A binder for this site on the DUF306 domain-containing protein of Cohaesibacter celericrescens faces a mixed chemical problem. The helices expose greasy side chains, the strands set an arginine among tyrosines, and the loops offer amides and backbone groups that need hydrogen-bond partners. Here an antibody Fv has to cover all three surfaces. Every structure and outcome below is a computed prediction, with nothing measured in an assay.

Target sequence: MKLTFAACLLASNFVSGTSQAQSLPPEQIKSILKLTKANWVAYRNYNGQQLVYFTHLESWKCGLTTVQYGLNDQPLNNNWPLAKCDEKQPNQVTKERPYLAFPLGHVKSIKLKLTFIDQTDSEIVEFKAP

Starting Fv: VH: QVQLQQSGPGLVKPSGTLSLTCAVSGASITSGDLWSWVRQSPGRGLEWIGGIYGVGAAFYSPSLKSRVTMSVDQPKNQFSLHLTSVTAADTAVYYCARQDGFIQYWGQGTLVTVSS VL: DIQLTQSPSSLSVSVGDRVTITCRASQAISDLLAWYQQKPGKAPKLLLYAAGFLESGVPSRFSGSGSGTDFTLTISSLQPEDFATYYCQHYNVYQFFGGGTKVEIK

Predicted starting complex, target first:
Amino acid sequence: MKLTFAACLLASNFVSGTSQAQSLPPEQIKSILKLTKANWVAYRNYNGQQLVYFTHLESWKCGLTTVQYGLNDQPLNNNWPLAKCDEKQPNQVTKERPYLAFPLGHVKSIKLKLTFIDQTDSEIVEFKAP
Amino acid sequence: QVQLQQSGPGLVKPSGTLSLTCAVSGASITSGDLWSWVRQSPGRGLEWIGGIYGVGAAFYSPSLKSRVTMSVDQPKNQFSLHLTSVTAADTAVYYCARQDGFIQYWGQGTLVTVSS
Amino acid sequence: DIQLTQSPSSLSVSVGDRVTITCRASQAISDLLAWYQQKPGKAPKLLLYAAGFLESGVPSRFSGSGSGTDFTLTISSLQPEDFATYYCQHYNVYQFFGGGTKVEIK
Repeated sequence: MKLTFAACLLASNFVSGTSQAQSLPPEQIKSILKLTKANWVAYRNYNGQQLVYFTHLESWKCGLTTVQYGLNDQPLNNNWPLAKCDEKQPNQVTKERPYLAFPLGHVKSIKLKLTFIDQTDSEIVEFKAP
Repeated sequence: QVQLQQSGPGLVKPSGTLSLTCAVSGASITSGDLWSWVRQSPGRGLEWIGGIYGVGAAFYSPSLKSRVTMSVDQPKNQFSLHLTSVTAADTAVYYCARQDGFIQYWGQGTLVTVSS
Repeated sequence: DIQLTQSPSSLSVSVGDRVTITCRASQAISDLLAWYQQKPGKAPKLLLYAAGFLESGVPSRFSGSGSGTDFTLTISSLQPEDFATYYCQHYNVYQFFGGGTKVEIK
């Protein structure tokens, strides 16, 4: 009951239609992040490097406390250092480089776990490099 | 191949409601993309109206939010735009779009004229 | 609100010319900028995203650069099919378009 109906109800009441003076309620951000799992990581090759982007997580950082990751089946021992939430511009991505850079082909996969503001965790999601 | 097919009337009376529907093929409406509407007029160029996730979470342009609603029909794999209290300033070509941050796919466009 | 200012608003150029179009954001937007090409009567077509990444099928004569507030689109050697209007877009949850740059035959 709670997850399905809460997502539908929250969607119809998004405050984000105002002049972006406020972040969405944390429960709505959690629902969006769960819907958009495919966007948590993007792989790109650029200028001889493999880039691993977390831009989507930076857009929704006001609903997150931590982003943990592990490369190539390593344990989730790394943290992505989320930018500080700014409630006046909650969705603004302020990092100049919202990515990690590696030699081409270095990352075969990355596993992520998100911790939401309410202290609950996401499932662990794996993103295989193309 | 993802395709976006628009339908809806091209003529709307002042103070009426503009209603358009976009049918999605080649992808599920619940894919986690933002399904959006953009309009274009000679005086204002391209203007993002808003977008909706397939589960009904919607985001609207601040300048239009008081007059805009969007909805998803999951069984039909469609999403729709409703803009109320229209004036001549709302005359534009309206595009639906599939958005993953940036817009990858655009509908064919529908010219909507607001006129008596 | 984020405002995008494109310069110039129009260009008169010849086939083979190098074309540079700029887009300036009213505040830092990271690399979250896309470029679109639009021909009359057609929907816009994505060219570049993340400031400088080419969309699949876009010719390599198109390139983009920038981060923060200042972005450029470059066409290294203009072809006849490149006469069009070009738009920049900042993309996030909320979307903002530049005013466009019309590239015309001289």

HC and LC mark the antibody's heavy and light chains, and numbering is sequential along each chain. Each design is built on and compared with the template, the best design so far.

## Design 1: HC V55I

HC V55I, in CDR-H2, is predicted to bind better and becomes the template. Valine rests against Leu35 on a target helix. Isoleucine keeps that contact and reaches target Ser31 too, so its extra carbon probably covers a little more of the helix.

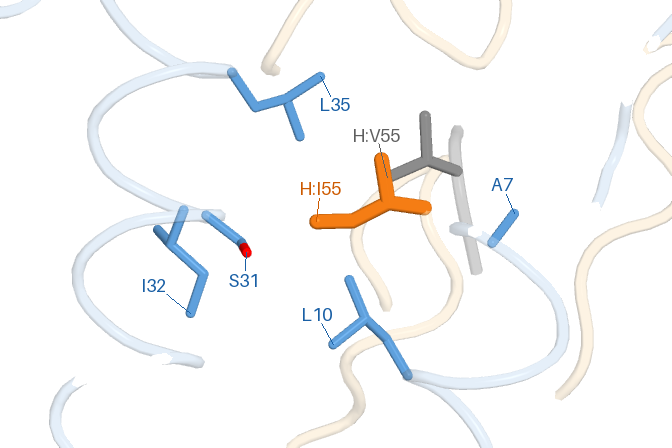
HC V55I near target Ser31, Ile32 and Leu35, with the old side chain gray, the new one orange and the target blue. Throughout, dashed lines are the polar contacts of just the one model drawn; the text follows the consensus of the predictions, so the two can differ.

## Design 2: HC A57L/LC D31L

With HC A57L/LC D31L, predicted affinity falls sharply. In the template, HC Ala57 touches target Ile32, while LC Asp31 in CDR-L1 grazes target Tyr53, Pro98 and Tyr99. The variant cannot be placed reliably on the target, and neither leucine can be blamed alone.

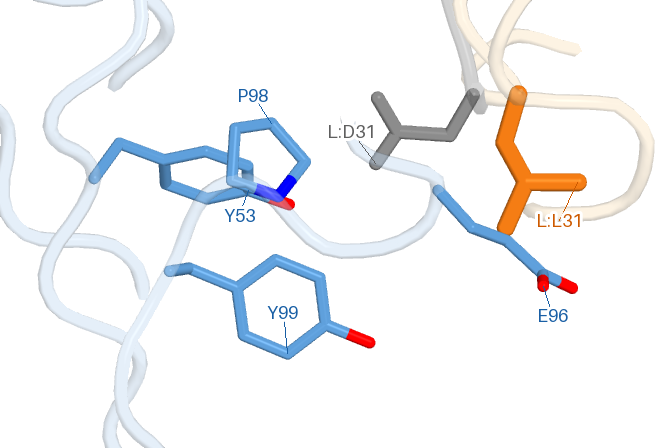
LC D31L beside target Tyr53, Pro98 and Tyr99.

## Design 3: LC Y94G

LC Y94G, in CDR-L3, scores below the template. Tyrosine only brushes target Asn91, and glycine makes no lasting contact. The pose shifts, however: LC Asn92 trades its hydrogen bonds to target Ser59 and the Asn91 backbone for bonding to the target's Val93 backbone. Glycine's flexibility may unsettle the loop.

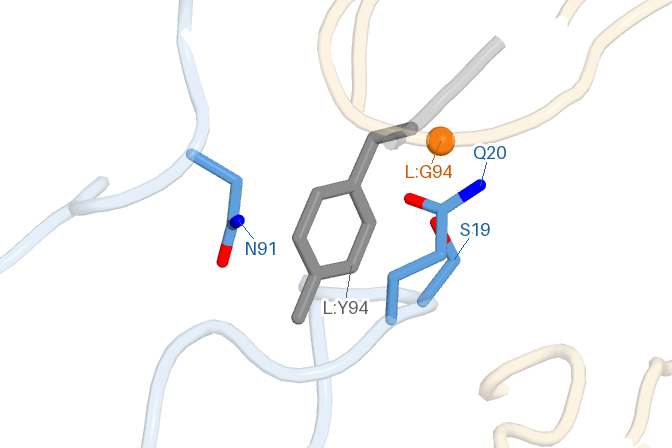
LC Y94G with target Ser19, Gln20 and Asn91.

## Design 4: HC A57L/A58L

HC A57L/A58L leaves predicted affinity about level, and the template stays. HC Leu57 adds target Gln28 to alanine's Ile32 contact, while position 58 has no steady partner before or after. Losses elsewhere may cancel the gain, as HC Ile55 leaves target Ser31 and LC Asn92 loses its hydrogen bonds. Tolerance of leucine here points toward LC D31L as the trouble in design 2.

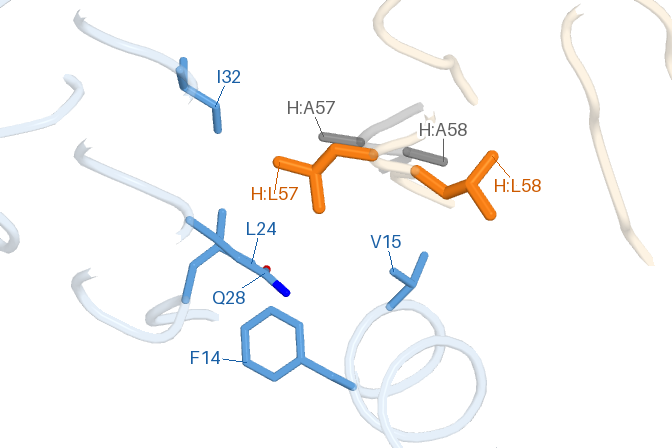
HC A57L/A58L near target Leu24, Gln28 and Ile32.

## Design 5: LC D31W/F53N

LC D31W/F53N is computed to be strongly unfavorable. LC Phe53, in CDR-L2, lies against Arg44, Tyr46 and Tyr53 on the target's strands, and asparagine retains only Arg44. The new tryptophan reaches target Tyr46, away from the residues aspartate grazed. Lost aromatic packing is a plausible cost, though either mutation could be responsible.

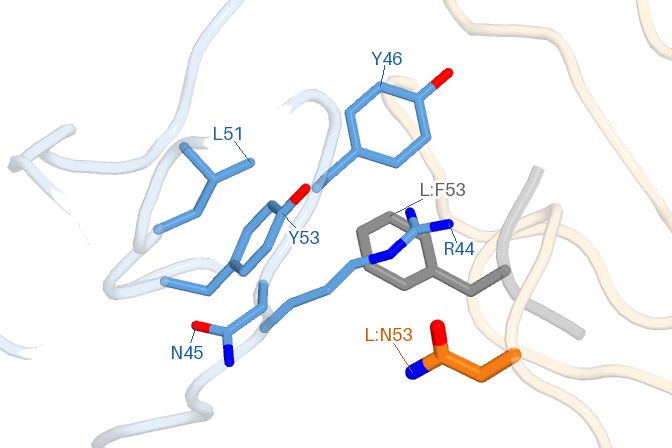
LC F53N with target Arg44, Tyr46 and Tyr53.

## Design 6: HC G32M/LC V93E

HC G32M/LC V93E is predicted to bind far worse, with no dependable pose. HC Gly32, in CDR-H1, skims target Leu35, Thr36 and Asn39, and LC Val93 sits against target Trp60 and Asn91. Methionine may crowd the helix, or glutamate may bring a charge to a place better suited to hydrocarbon.

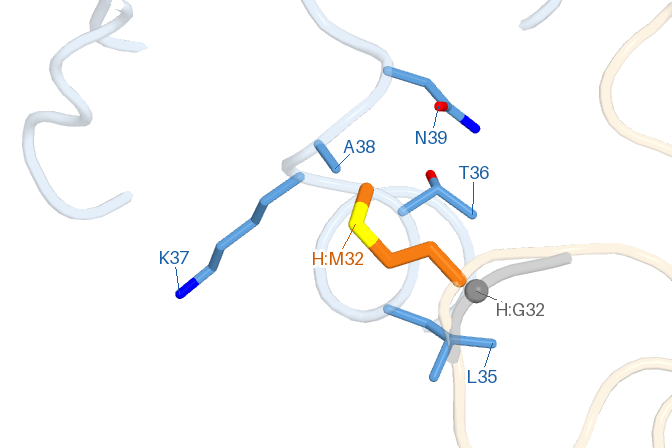
HC G32M laid onto the earlier pose, near target Leu35, Thr36 and Asn39.

## Design 7: LC V93T

LC V93T alone scores far below the template and yields no reliable complex. Threonine has nearly valine's shape but replaces a methyl with a hydroxyl. That suggests the spot beside target Trp60 needs a nonpolar group, which would also fit the glutamate result.

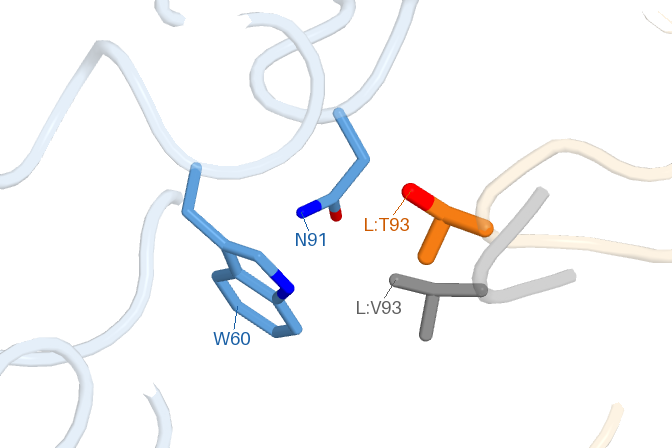
LC V93T laid onto the earlier pose, beside target Trp60 and Asn91.

## Design 8: HC Y53L/F59Y

Predicted affinity falls steeply with HC Y53L/F59Y, and the pose becomes uncertain. The original CDR-H2 rings cover the target's greasy patch: HC Tyr53 meets Ile32, Leu35 and Thr36, and HC Phe59 meets Leu24, Ile32 and Trp60. Removing one ring could leave a gap, and adding a hydroxyl to the other could bury an unpaired polar group.

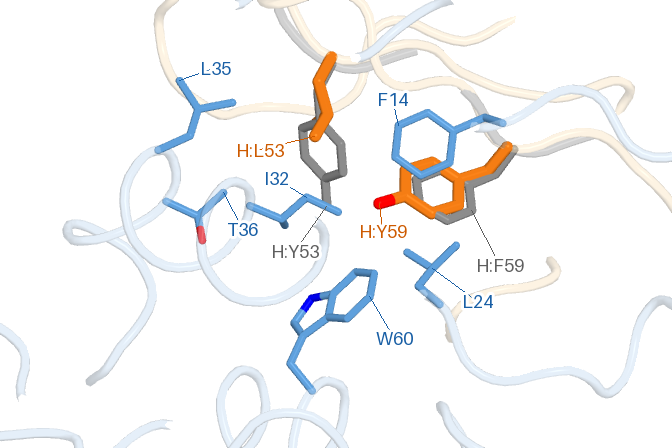
HC Y53L/F59Y laid onto the earlier pose, with target Leu24, Ile32, Leu35 and Trp60.

## Design 9: HC Y53M/LC F53Y

HC Y53M/LC F53Y is computed to be highly unfavorable, leaving no trustworthy pose. Flexible methionine replaces the ring on the target helix, while the ring facing target Arg44, Tyr46 and Tyr53 gains a hydroxyl. This failure shares the loss of HC Tyr53 with design 8, but neither isolates it.

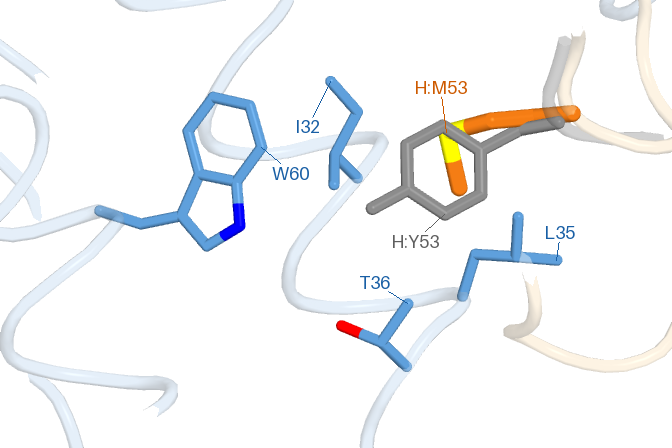
HC Y53M laid onto the earlier pose, against target Ile32, Leu35, Thr36 and Trp60.

## Design 10: LC N92L

LC N92L is predicted to bind worse. The CDR-L3 asparagine hydrogen-bonds to target Ser59 and the Asn91 backbone, whereas leucine leans on target Gln92 and Val93. The new packing apparently does not repay the lost polar interactions.

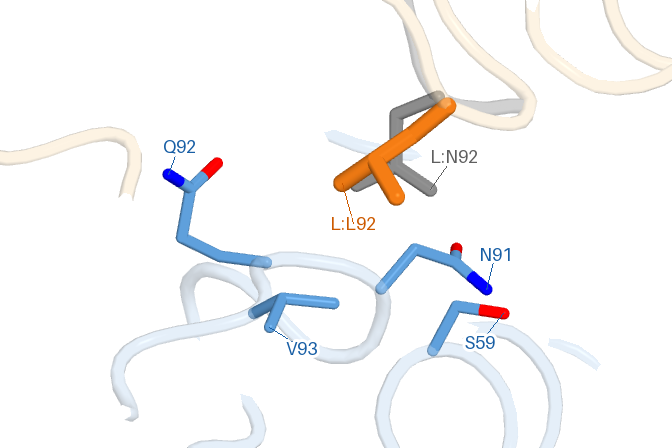
LC N92L among target Ser59, Asn91, Gln92 and Val93.

## Design 11: HC F59R

HC F59R scores far below the template, and no convincing pose emerges. Phenylalanine's partners, target Leu24, Ile32 and Trp60, are all hydrophobic. Arginine would probably pay heavily to shed water there without a countercharge.

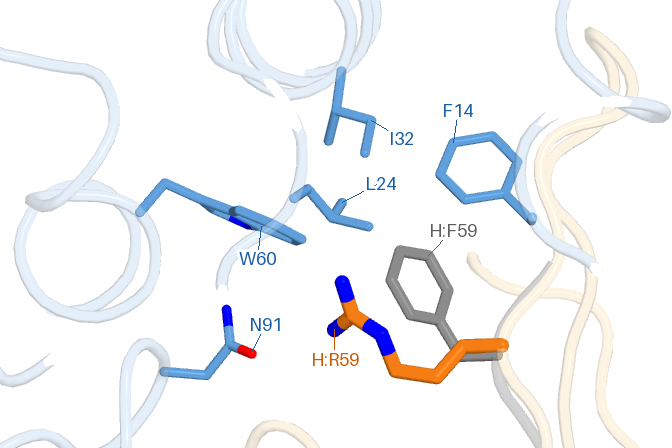
HC F59R laid onto the earlier pose, near target Leu24, Ile32 and Trp60.

## Design 12: LC D31V

LC D31V brings a large fall in predicted affinity. Aspartate only grazes target Tyr53, Pro98 and Tyr99, and valine still grazes Tyr53, so the contacts do not explain the size of the loss. A preference for polarity here would fit the leucine and tryptophan designs too.

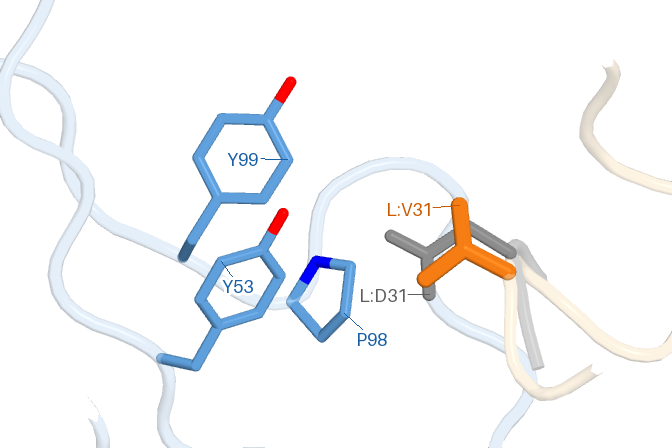
LC D31V beside target Tyr53, Pro98 and Tyr99.

## Design 13: HC F102W/Q104F

HC F102W/Q104F, in CDR-H3, is computed to be favorable, and both mutations join the template. Neither original residue holds a steady contact. Tryptophan's larger ring reaches target Ala42, Arg44 and Tyr53, while HC Phe104 stays unengaged and HC Asp100 loses its hydrogen bond to target Asn39. The new strand packing is a plausible explanation, but the pair is not tested separately.

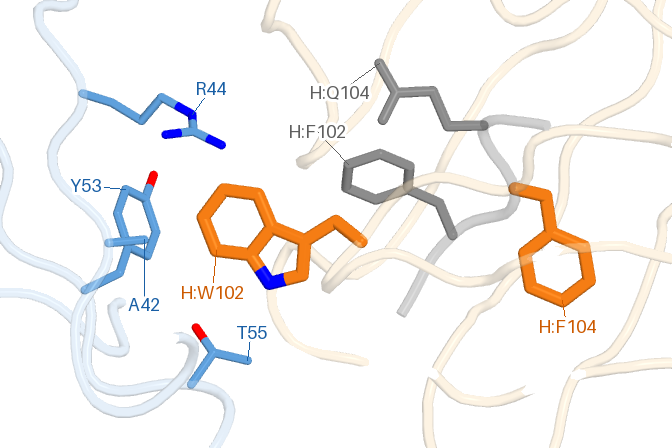
HC F102W/Q104F with target Ala42, Arg44 and Tyr53.

## Design 14: LC Y94G

On the updated template, LC Y94G is predicted to bind far worse. Again only a glancing contact with target Asn91 disappears locally, yet the pose moves, and HC Trp102 loses target Ala42. The repeat suggests that this tyrosine supports the binding geometry indirectly.

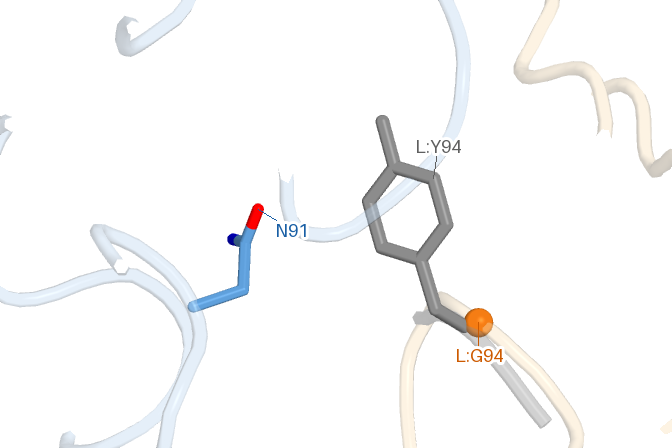
LC Y94G beside target Asn91.

## Design 15: HC F59N/LC D31M

HC F59N/LC D31M scores far below the template and cannot be placed with confidence. A small amide replaces the ring against target Leu24, Ile32 and Trp60. Methionine replaces an aspartate that, in this template, hydrogen-bonds to target Tyr53. Both positions have been sensitive to single mutations, so both may contribute.

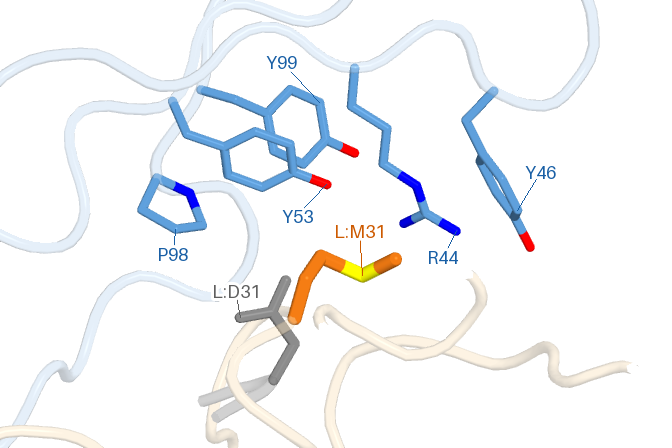
LC D31M near target Tyr46, Tyr53 and Pro98.

## Design 16: LC L32Q

Predicted affinity rises with LC L32Q, in CDR-L1, and the mutation is kept. Leucine and glutamine both lie against target Thr55 and Val93, so the contacts offer no clear reason. An amide may simply suit this partly polar spot better.

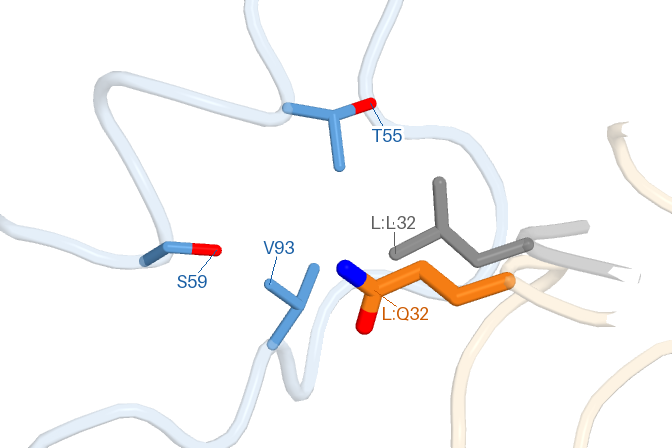
LC L32Q with target Thr55, Ser59 and Val93.

## Design 17: HC A57I/LC G52V

HC A57I/LC G52V scores above the template, and both mutations are kept. HC Ile57 holds target Ile32 and adds Gln28, while LC Val52 settles against target Tyr46, which glycine hardly reached. Elsewhere, HC Ile55 loses contact with target Ile32, and LC Asp31 swaps its bond to target Tyr53 for packing against Pro98. Wider nonpolar coverage may explain the gain, though neither mutation can take sole credit.

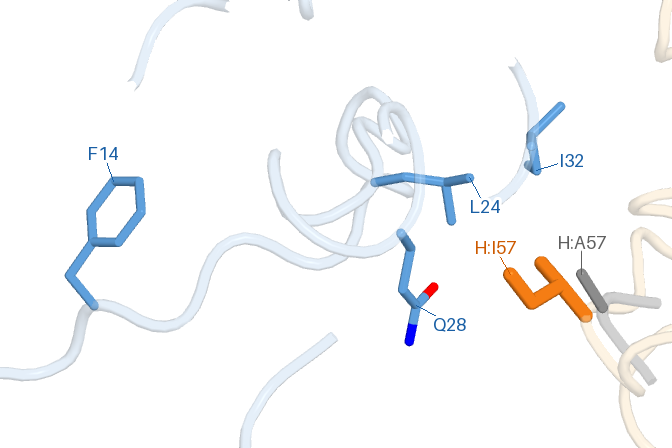
HC A57I near target Leu24, Gln28 and Ile32.

## What the target favors

Design 17 is the best overall, carrying HC V55I/A57I/F102W/Q104F and LC L32Q/G52V. It is predicted to bind far better than the starting Fv, with a confidently modelled interface.

Final Fv: VH: QVQLQQSGPGLVKPSGTLSLTCAVSGASITSGDLWSWVRQSPGRGLEWIGGIYGIGIAFYSPSLKSRVTMSVDQPKNQFSLHLTSVTAADTAVYYCARQDGWIFYWGQGTLVTVSS VL: DIQLTQSPSSLSVSVGDRVTITCRASQAISDQLAWYQQKPGKAPKLLLYAAVFLESGVPSRFSGSGSGTDFTLTISSLQPEDFATYYCQHYNVYQFFGGGTKVEIK

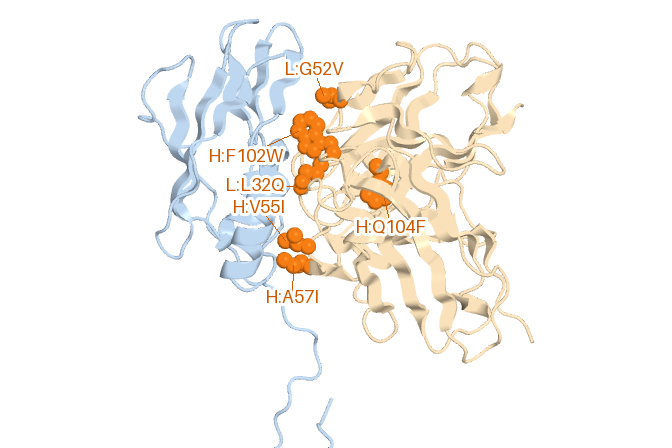
The final complex, with the target pale blue, the binder pale orange and side chains changed from the start as orange spheres.

On the hydrophobic patch around target Ile32, Leu35 and Trp60, the predictions favor keeping the rings of HC Tyr53 and Phe59 and the nonpolar LC Val93, with isoleucines at HC 55 and 57 alongside. On the strands around target Arg44, Tyr46 and Tyr53, they favor broad aromatic and aliphatic cover from HC Trp102, LC Phe53 and LC Val52. The evidence for these strand contacts, and for HC 53 and 57, comes only from paired mutations.

Toward the target's loops, polar side chains are preferred: asparagine at LC 92 for its hydrogen bonds, aspartate at LC 31 and glutamine at LC 32. The predictions argue against charge or added polarity at HC 59 and LC 93, greasy replacements at LC 31 and 92, and glycine at LC 94, even though the tyrosine there makes little direct contact.